A methionine on one helix of chloramphenicol O-acetyltransferase, a bacterial antibiotic-resistance enzyme, is the landmark of this target site. Beside it lie two tyrosines, a glutamine and a lysine, and nearby loops offer backbone groups and aspartates. All structures and binding changes described here come from computation on predicted interfaces, not from measurement.

Target sequence: MDQTVKFTPLDMQTWPRGQMFYYFSKMAPTGYSLTVDLDVTAMRTALKHAGIKFFPAYLWLVTRTLQMQKEFKIAELDGQVGCFDTLTPLYAAFHEDDKTFSFMWTEYTDDFMAFYQSYLDNQRRYGGSHGVLAQAGQTPPANAYTISCVPWVSFKHFSVHSYENKPYYLPSVEAGRFYEKDGRIMMPLSITCHHAATDGYHINRFLETLQSEAEAFAEDVPHFRLL

The starting design is a 90-residue minibinder: NAELKLAIENAIFQAKTAEMLLEILEGEAKEEEDRRLAREMRRILEELVRRLERADGMSEEEVRRLLREARAILDEGYAIIREQLRKRAQ

Predicted complex (target, then binder):
């Protein structure tokens, strides 16, 4: 199935952040990171009981939540600033045999179980492939954002920095190793953003929404049908 | 076409934003060469804005060529701004 990534140009004069976009993208390029803990107690428990892997649920949930604000979908394509209607998670697939990783992606769909099956199919087809991209001969879609996990560290802060001009204004998300706090399972979560696209207000909205979406997702898990 | 018209309007907005910051940098420059460079780039951007404002009378091919020229001029202006901001931070 040929899926066309939808990209809508922005009117920079009427967009309230238009001037700041050019300031932080072209004139004083700036990124920033924020790290919090996400309470994943209900989510992890429900997924474990259902036999559903946590990582693809994490990918789906973050992707779904990011898509709710246009500021996380802003990009520049062929010199034109605009907004994607959807995002594609570009994630690290770790190789236990040599301790390297490859990037993979799975198209987001609103139906979690359809996304989950696509994730499993991609893991089966490409999961053993090494190199920068596991899907050899394919290029990630233009709306791909990076999302991964550092499962060995319960970090208090994490950020990723590019030492060259970054062509993407899309966010980067990293999760850390779970830890227990007061009977709850906490997951460190870092989001790194380009200041051209986002401010602290958008990050706060994302983090609050992600927590409530994780809890709602956990309530839905017992109703999922495995194929 | 509506896509080209929006691209022209966005290029004008971008150029005027760069002019505003270059005006500030010109006024705060400590070296005469930096002041002169900022002033010269402002003049180039002012002329670019005038050319972009006349785009309604151009063919689509002429507009696309103008937009490519605008991108190159704006990239140069951004480089000057970045360098002078870097100097100011020291």
């Amino acid at each position: 199935m040929d899926q066309t990534v939808k990209f809508t140009p922005l009117d920079m004069q009427t967009w309230p952040r238009g001037q700041m976009f050019y300031y932080f993208s072209k004139m004083a390029p700036t990124g920033y990171s924020l790290t919090v803990d996400l309470d994943v107690t209900a989510m992890r428990t429900a997924l474990k009981h259902a036999g559903i892997k946590f990582f693809p649920a994490y990918l789906w949930l973050v992707t779904r939540t990011l898509q709710m604000q246009k500021e996380f979908k802003i990009a520049e394509l062929d010199g034109q600033v605009g907004c994607f209607d959807t995002l594609t998670p570009l994630y690290a697939a770790f190789h236990e045999d040599d301790k390297t990783f490859s990037f993979m992606w799975t198209e987001y769909t609103d139906d979690f179980m359809a996304f989950y099956q696509s994730y499993l199919d991609n893991q089966r087809r490409y999961g053993g492939s090494h190199g920068v991209l596991a899907q050899a001969g394919q290029t990630p879609p233009a709306n791909a954002y990076t999302i991964s996990c550092v499962p060995w560290v319960s970090f208090k802060h994490f950020s990723v920095h590019s030492y060259e001009n970054k062509p993407y204004y899309l966010p980067s998300v990293e999760a850390g190793r779970f830890y227990e706090k007061d009977g709850r399972i906490m997951m460190p979560l870092s989001i790194t953003c380009h200041h051209a696209a986002t401010d602290g207000y958008h990050i706060n909205r994302f983090l609050e929404t992600l927590q409530s979406e994780a809890e709602a997702f956990a309530e839905d898990v017992p109703h999922f049908r495995l194929l | 076409n509506a896509e080209l018209k929006l691209a022209i309007e966005n290029a004008i907005f971008q150029a005027k934003t760069a002019e505003m910051l270059l005006e500030i940098l010109e006024g705060e420059a400590k070296e005469e060469e930096d002041r002169r460079l900022a002033r010269e780039m402002r003049r180039i951007l002012e002329e670019l804005v005038r050319r972009l404002e006349r785009a309604d009378g151009m063919s689509e091919e002429e507009v696309r060529r103008l937009l490519r020229e605008a991108r190159a001029i704006l990239d140069e202006g951004y480089a000057i701004i970045r360098e002078q901001l870097r100097k100011r931070a020291q």

Two binder helices meet the target. Helix 1 runs from target P9 to M27, with binder F13 resting among target M12, Q13, G18, Q19 and Y22. Helix 3 covers target K26, M27 and P29. Each trial makes substitutions in the best design so far, called the template.

Trial 1 evaluates Q14E, and the result is predicted to bind far more tightly than the starting design. In helix 1, glutamine and glutamate both lie against target Y22. Elsewhere, binder L85 gains contact with target M27 while binder T17 loses it. The two side chains are nearly the same shape, so charge is the likely difference. Glutamate may suit the nearby target K26, although no salt bridge appears. Q14E enters the template.

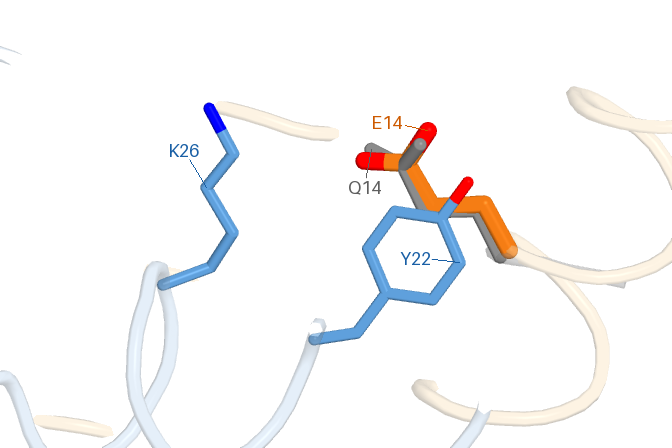
Q14E beside target Y22 and K26, with the old side chain gray, the new one orange and target residues blue. Each close-up shows one of several predicted models, with close polar atoms joined by dashes; only those that persist from model to model count as bonds in the text.

With A7L, T17F and R64E in trial 2, the binder is expected to bind less tightly. In helix 1, L7 settles against target Q80, which alanine only grazes, and F17 reaches target Y22, Y23 and M27 as well as threonine's partner, Q19. Position 64 in helix 3 stays out of the interface. The added contacts do not explain the loss, and no substitution can be singled out. The template stands.

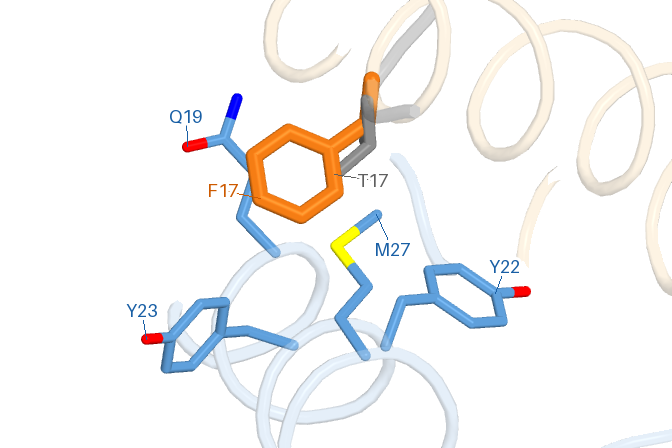
T17F among target Q19, Y22, Y23 and M27.

The computed outcome of I81P, in trial 3, is a greatly destabilized complex. Proline still touches target M27, as isoleucine does. However, it lacks the amide hydrogen needed for a helical hydrogen bond, so it probably distorts helix 3 where that helix meets the target. I81 stays.

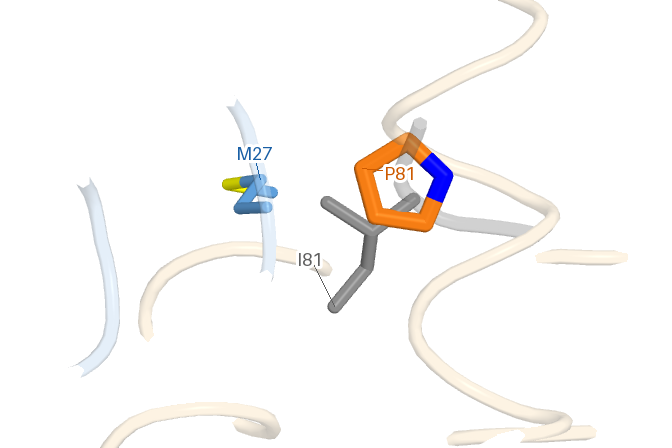
I81P next to target M27.

When you put T17L, L85R and Q90R into the binder in trial 4, predicted affinity falls steeply. In the template, T17 touches target Q19, L85 in helix 3 touches target M27, and the terminal Q90 has no lasting partner. The variant cannot be placed reliably on the target, so its contacts are unknown. A charged arginine may be a poor neighbor for methionine, but the other substitutions could also contribute. None is kept.

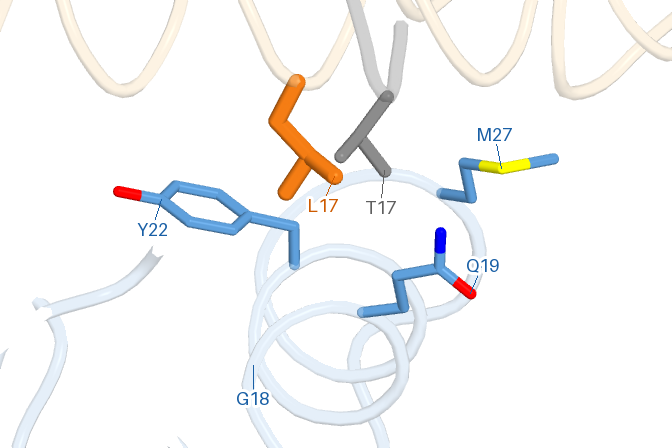
T17L with target G18, Q19, Y22 and M27.

Trial 5 tests T17Y, Y78Q and L85M, giving a binder modelled as far looser than the template. Y17 adds target Y23 and M27 to the Q19 contact. In helix 3, Q78 retains target K26 and M27, while M85 moves from target M27 to Y23. Binder L21 loses its contact with Y23. Crowding around that tyrosine and the loss of the ring at position 78 are both plausible causes. The template is unchanged.

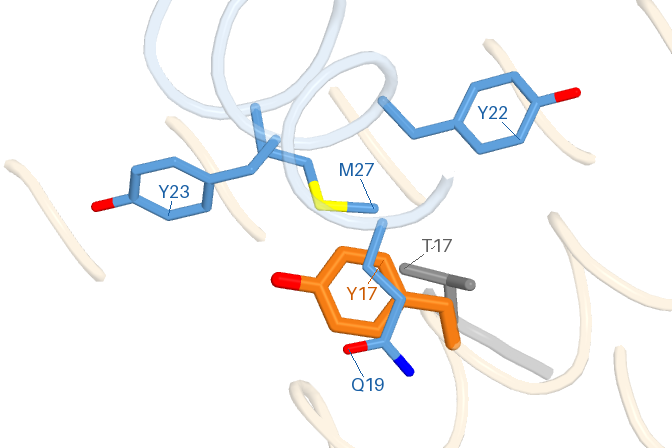
T17Y among target Q19, Y22, Y23 and M27.

With R71S in trial 6, the binder is expected to bind about as tightly as before. R71, in helix 3, puts a positive charge near target K26, whereas serine makes no persistent contact. Removing a like charge sounds helpful, but this repulsion seems to cost little, perhaps because both side chains are flexible and solvated. R71 remains.

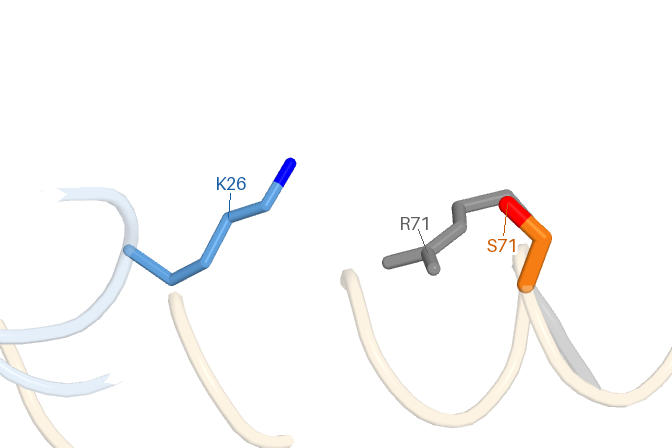
R71S near target K26.

In trial 7, Y78A is predicted to destabilize the complex. The tyrosine lies across target K26 and M27, but alanine reaches only K26. Binder L85 also loses M27, although binder T17 regains it. The broad ring probably covers the nonpolar parts of these target side chains as a methyl group cannot. Y78 is retained.

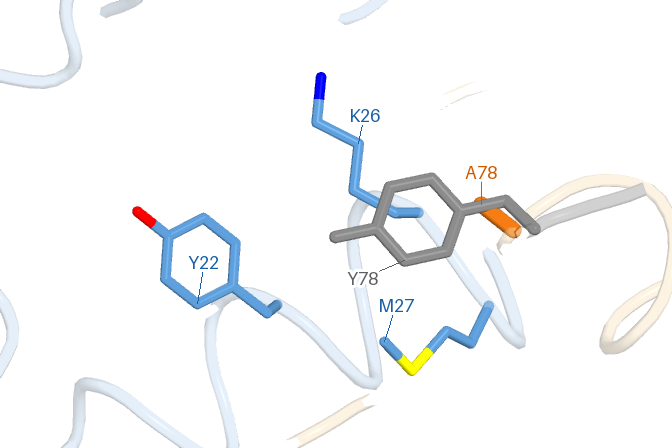
Y78A with target Y22, K26 and M27.

When you introduce A7R in trial 8, computed affinity for the target rises. Alanine hardly reaches target Q80, while arginine lies along it and donates a hydrogen bond to the backbone of target D78. Its length and polar, positive tip appear to suit this acidic loop. A7R joins Q14E in the template.

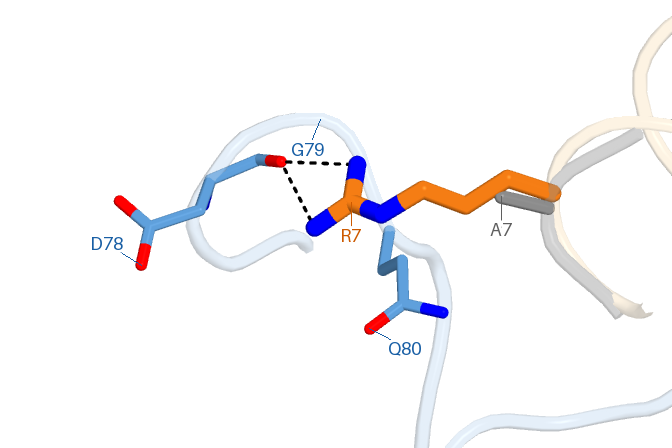
A7R beside target D78, G79 and Q80.

Trial 9 examines L21Y, and the resulting binder is predicted to be about as tight as the template. Leucine and tyrosine at this helix 1 position both rest on target Y23 and M27. The ring finds no new partner, which suggests that either side chain covers the patch adequately. The substitution is not adopted in this trial.

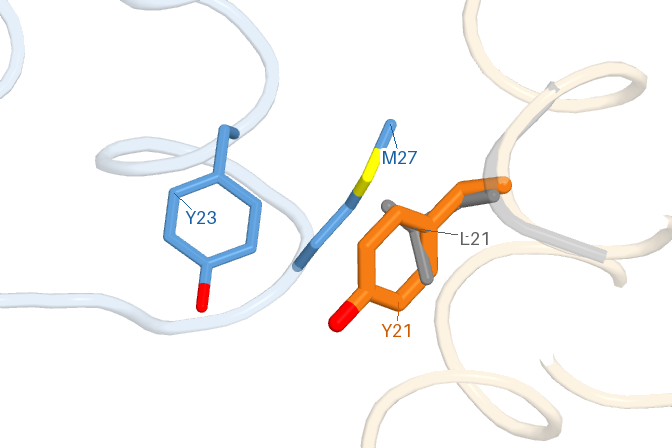
L21Y against target Y23 and M27.

With E14Q, R71V and R82G in trial 10, the binder is expected to bind much less tightly. In the template, E14 touches target Y22, R71 is near target K26, and R82 in helix 3 hydrogen-bonds to the K26 backbone while touching target M27 and P29. No dependable arrangement emerges for the variant. E14Q reverses the gain of trial 1, and glycine removes the R82 side chain and may loosen the helix, but their shares cannot be separated. All three are dropped.

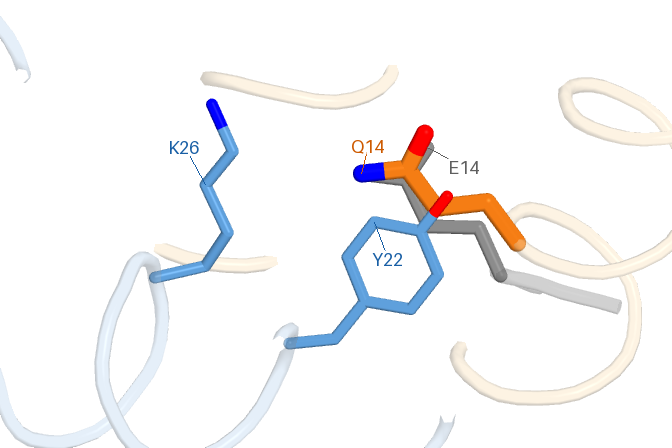
E14Q beside target Y22 and K26.

The modelled outcome of N10V, in trial 11, is a much less stable complex. N10, in helix 1, hydrogen-bonds to the backbone of target L10 and M12 and also leans on M12. The position of the variant on the target is uncertain. Valine's side chain cannot form hydrogen bonds, so the likely cause is the loss of a polar anchor on that loop. N10 stays.

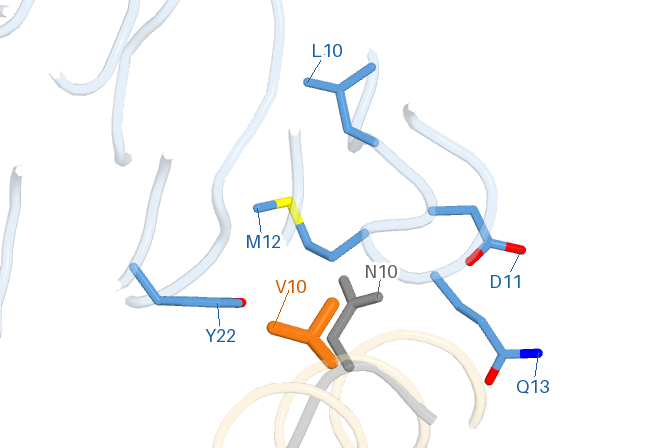
N10V, overlaid on the earlier design's pose, with target L10, D11, M12, Q13 and Y22.

When you put E9K, E19M and L21Y into helix 1 in trial 12, predicted affinity rises. Binder E9 places a negative charge near target D11, whereas K9 forms a salt bridge with D11 and also touches target Q13. Binder position 19 has no regular target partner before or after, and Y21 keeps leucine's contacts with target Y23 and M27. Since L21Y alone is neutral, the charge reversal is the most plausible explanation, though it is not separated from E19M. All three enter the template.

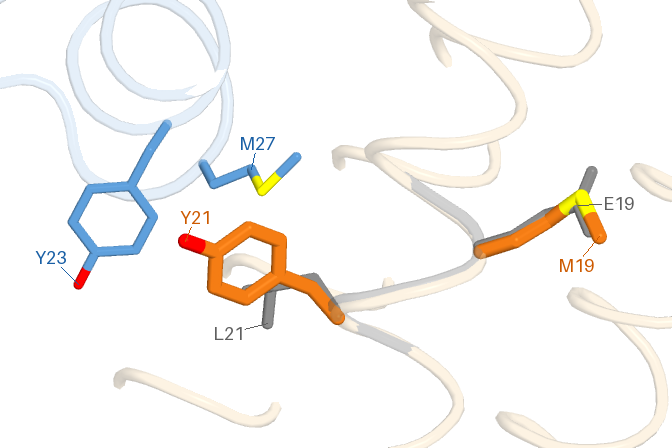
L21Y and E19M, with target Y23 and M27.

Trial 13 evaluates E14N, which yields a far looser binder in the prediction. Asparagine still touches target Y22, but it is shorter and uncharged. Binder R7 also loses a hydrogen bond that it makes to target Q80 in the current template. Both neutral amides fare much worse than glutamate at position 14, which supports the inference that its charge matters. E14 is kept.

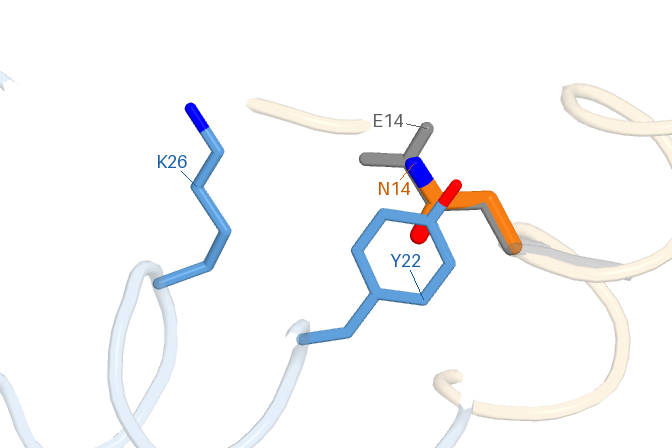
E14N beside target Y22 and K26.

With E3Q, L6T and T17V in trial 14, binding is expected to be far weaker. All three lie in helix 1. Position 3 only brushes target Q80 either way, and V17 keeps the contact with target Q19. L6 sits against target P9 and D11, but the smaller T6 merely skims P9, L10 and Q80. Binder R7 loses its hydrogen bonds to target D78 and Q80, and binder K9 loses target Q13. This end of the helix may need leucine to seat it, although L6T is not tested alone. The template stands.

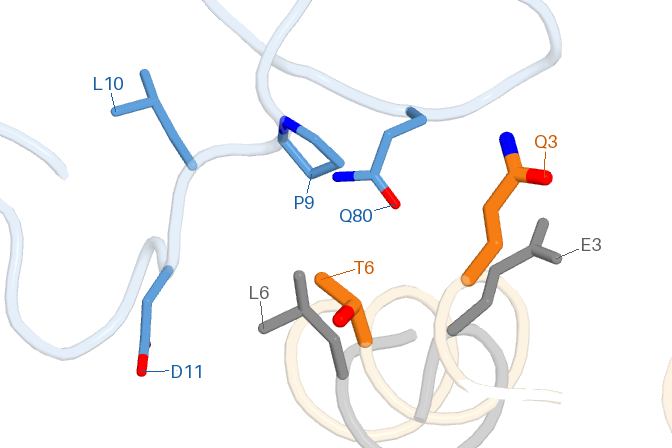
L6T and E3Q with target P9, L10, D11 and Q80.

In trial 15, R71A leaves the computed stability of the complex essentially unchanged. Alanine removes the charge near target K26 and makes no lasting contact itself, while binder R82 picks up target P29. As with serine, the like-charge pair appears to matter little, and the template keeps R71.

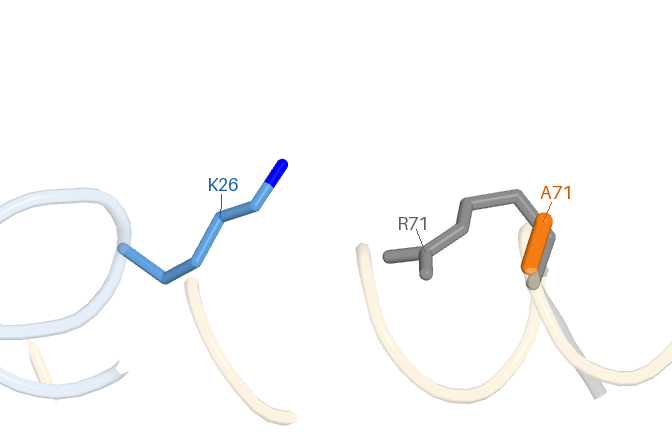
R71A near target K26.

The best design overall is the variant from trial 12, which carries A7R, E9K, Q14E, E19M and L21Y. It is predicted to bind far more tightly than the starting design, and its interface is modelled with confidence.

Final sequence: NAELKLRIKNAIFEAKTAMMYLEILEGEAKEEEDRRLAREMRRILEELVRRLERADGMSEEEVRRLLREARAILDEGYAIIREQLRKRAQ

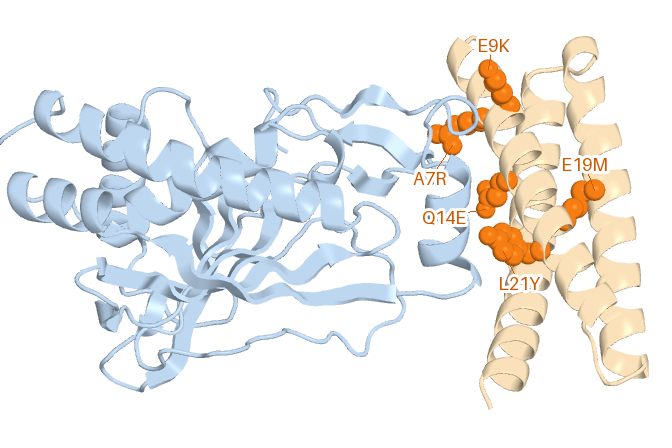
The final complex, with the target pale blue, the binder pale orange and side chains that differ from the start as orange spheres.

The predictions favor a binder that matches the target's polar loops and surrounds its M27. On helix 1, they favor asparagine at 10 for the backbone of target L10 and M12, and glutamate at 14 beside target Y22. Arginine at 7 reaches target D78 and Q80, forming a salt bridge with D78 in the final design. Lysine at 9 opposite target D11 and leucine at 6 against target P9 are supported only by combined substitutions, and F13 makes broad contact but is never varied. Around target M27, the favored binder has leucine or tyrosine at 21, tyrosine at 78, nonpolar I81 and L85, and R82 bonded to the target K26 backbone. Position 71 tolerates arginine, serine or alanine.

The changes to avoid in the binder are proline at 81, valine at 10, a neutral amide at 14 and trimming Y78 to alanine. Threonine remains the safest choice at 17, because every variant that replaces it is predicted to bind less tightly, although each also carries other substitutions.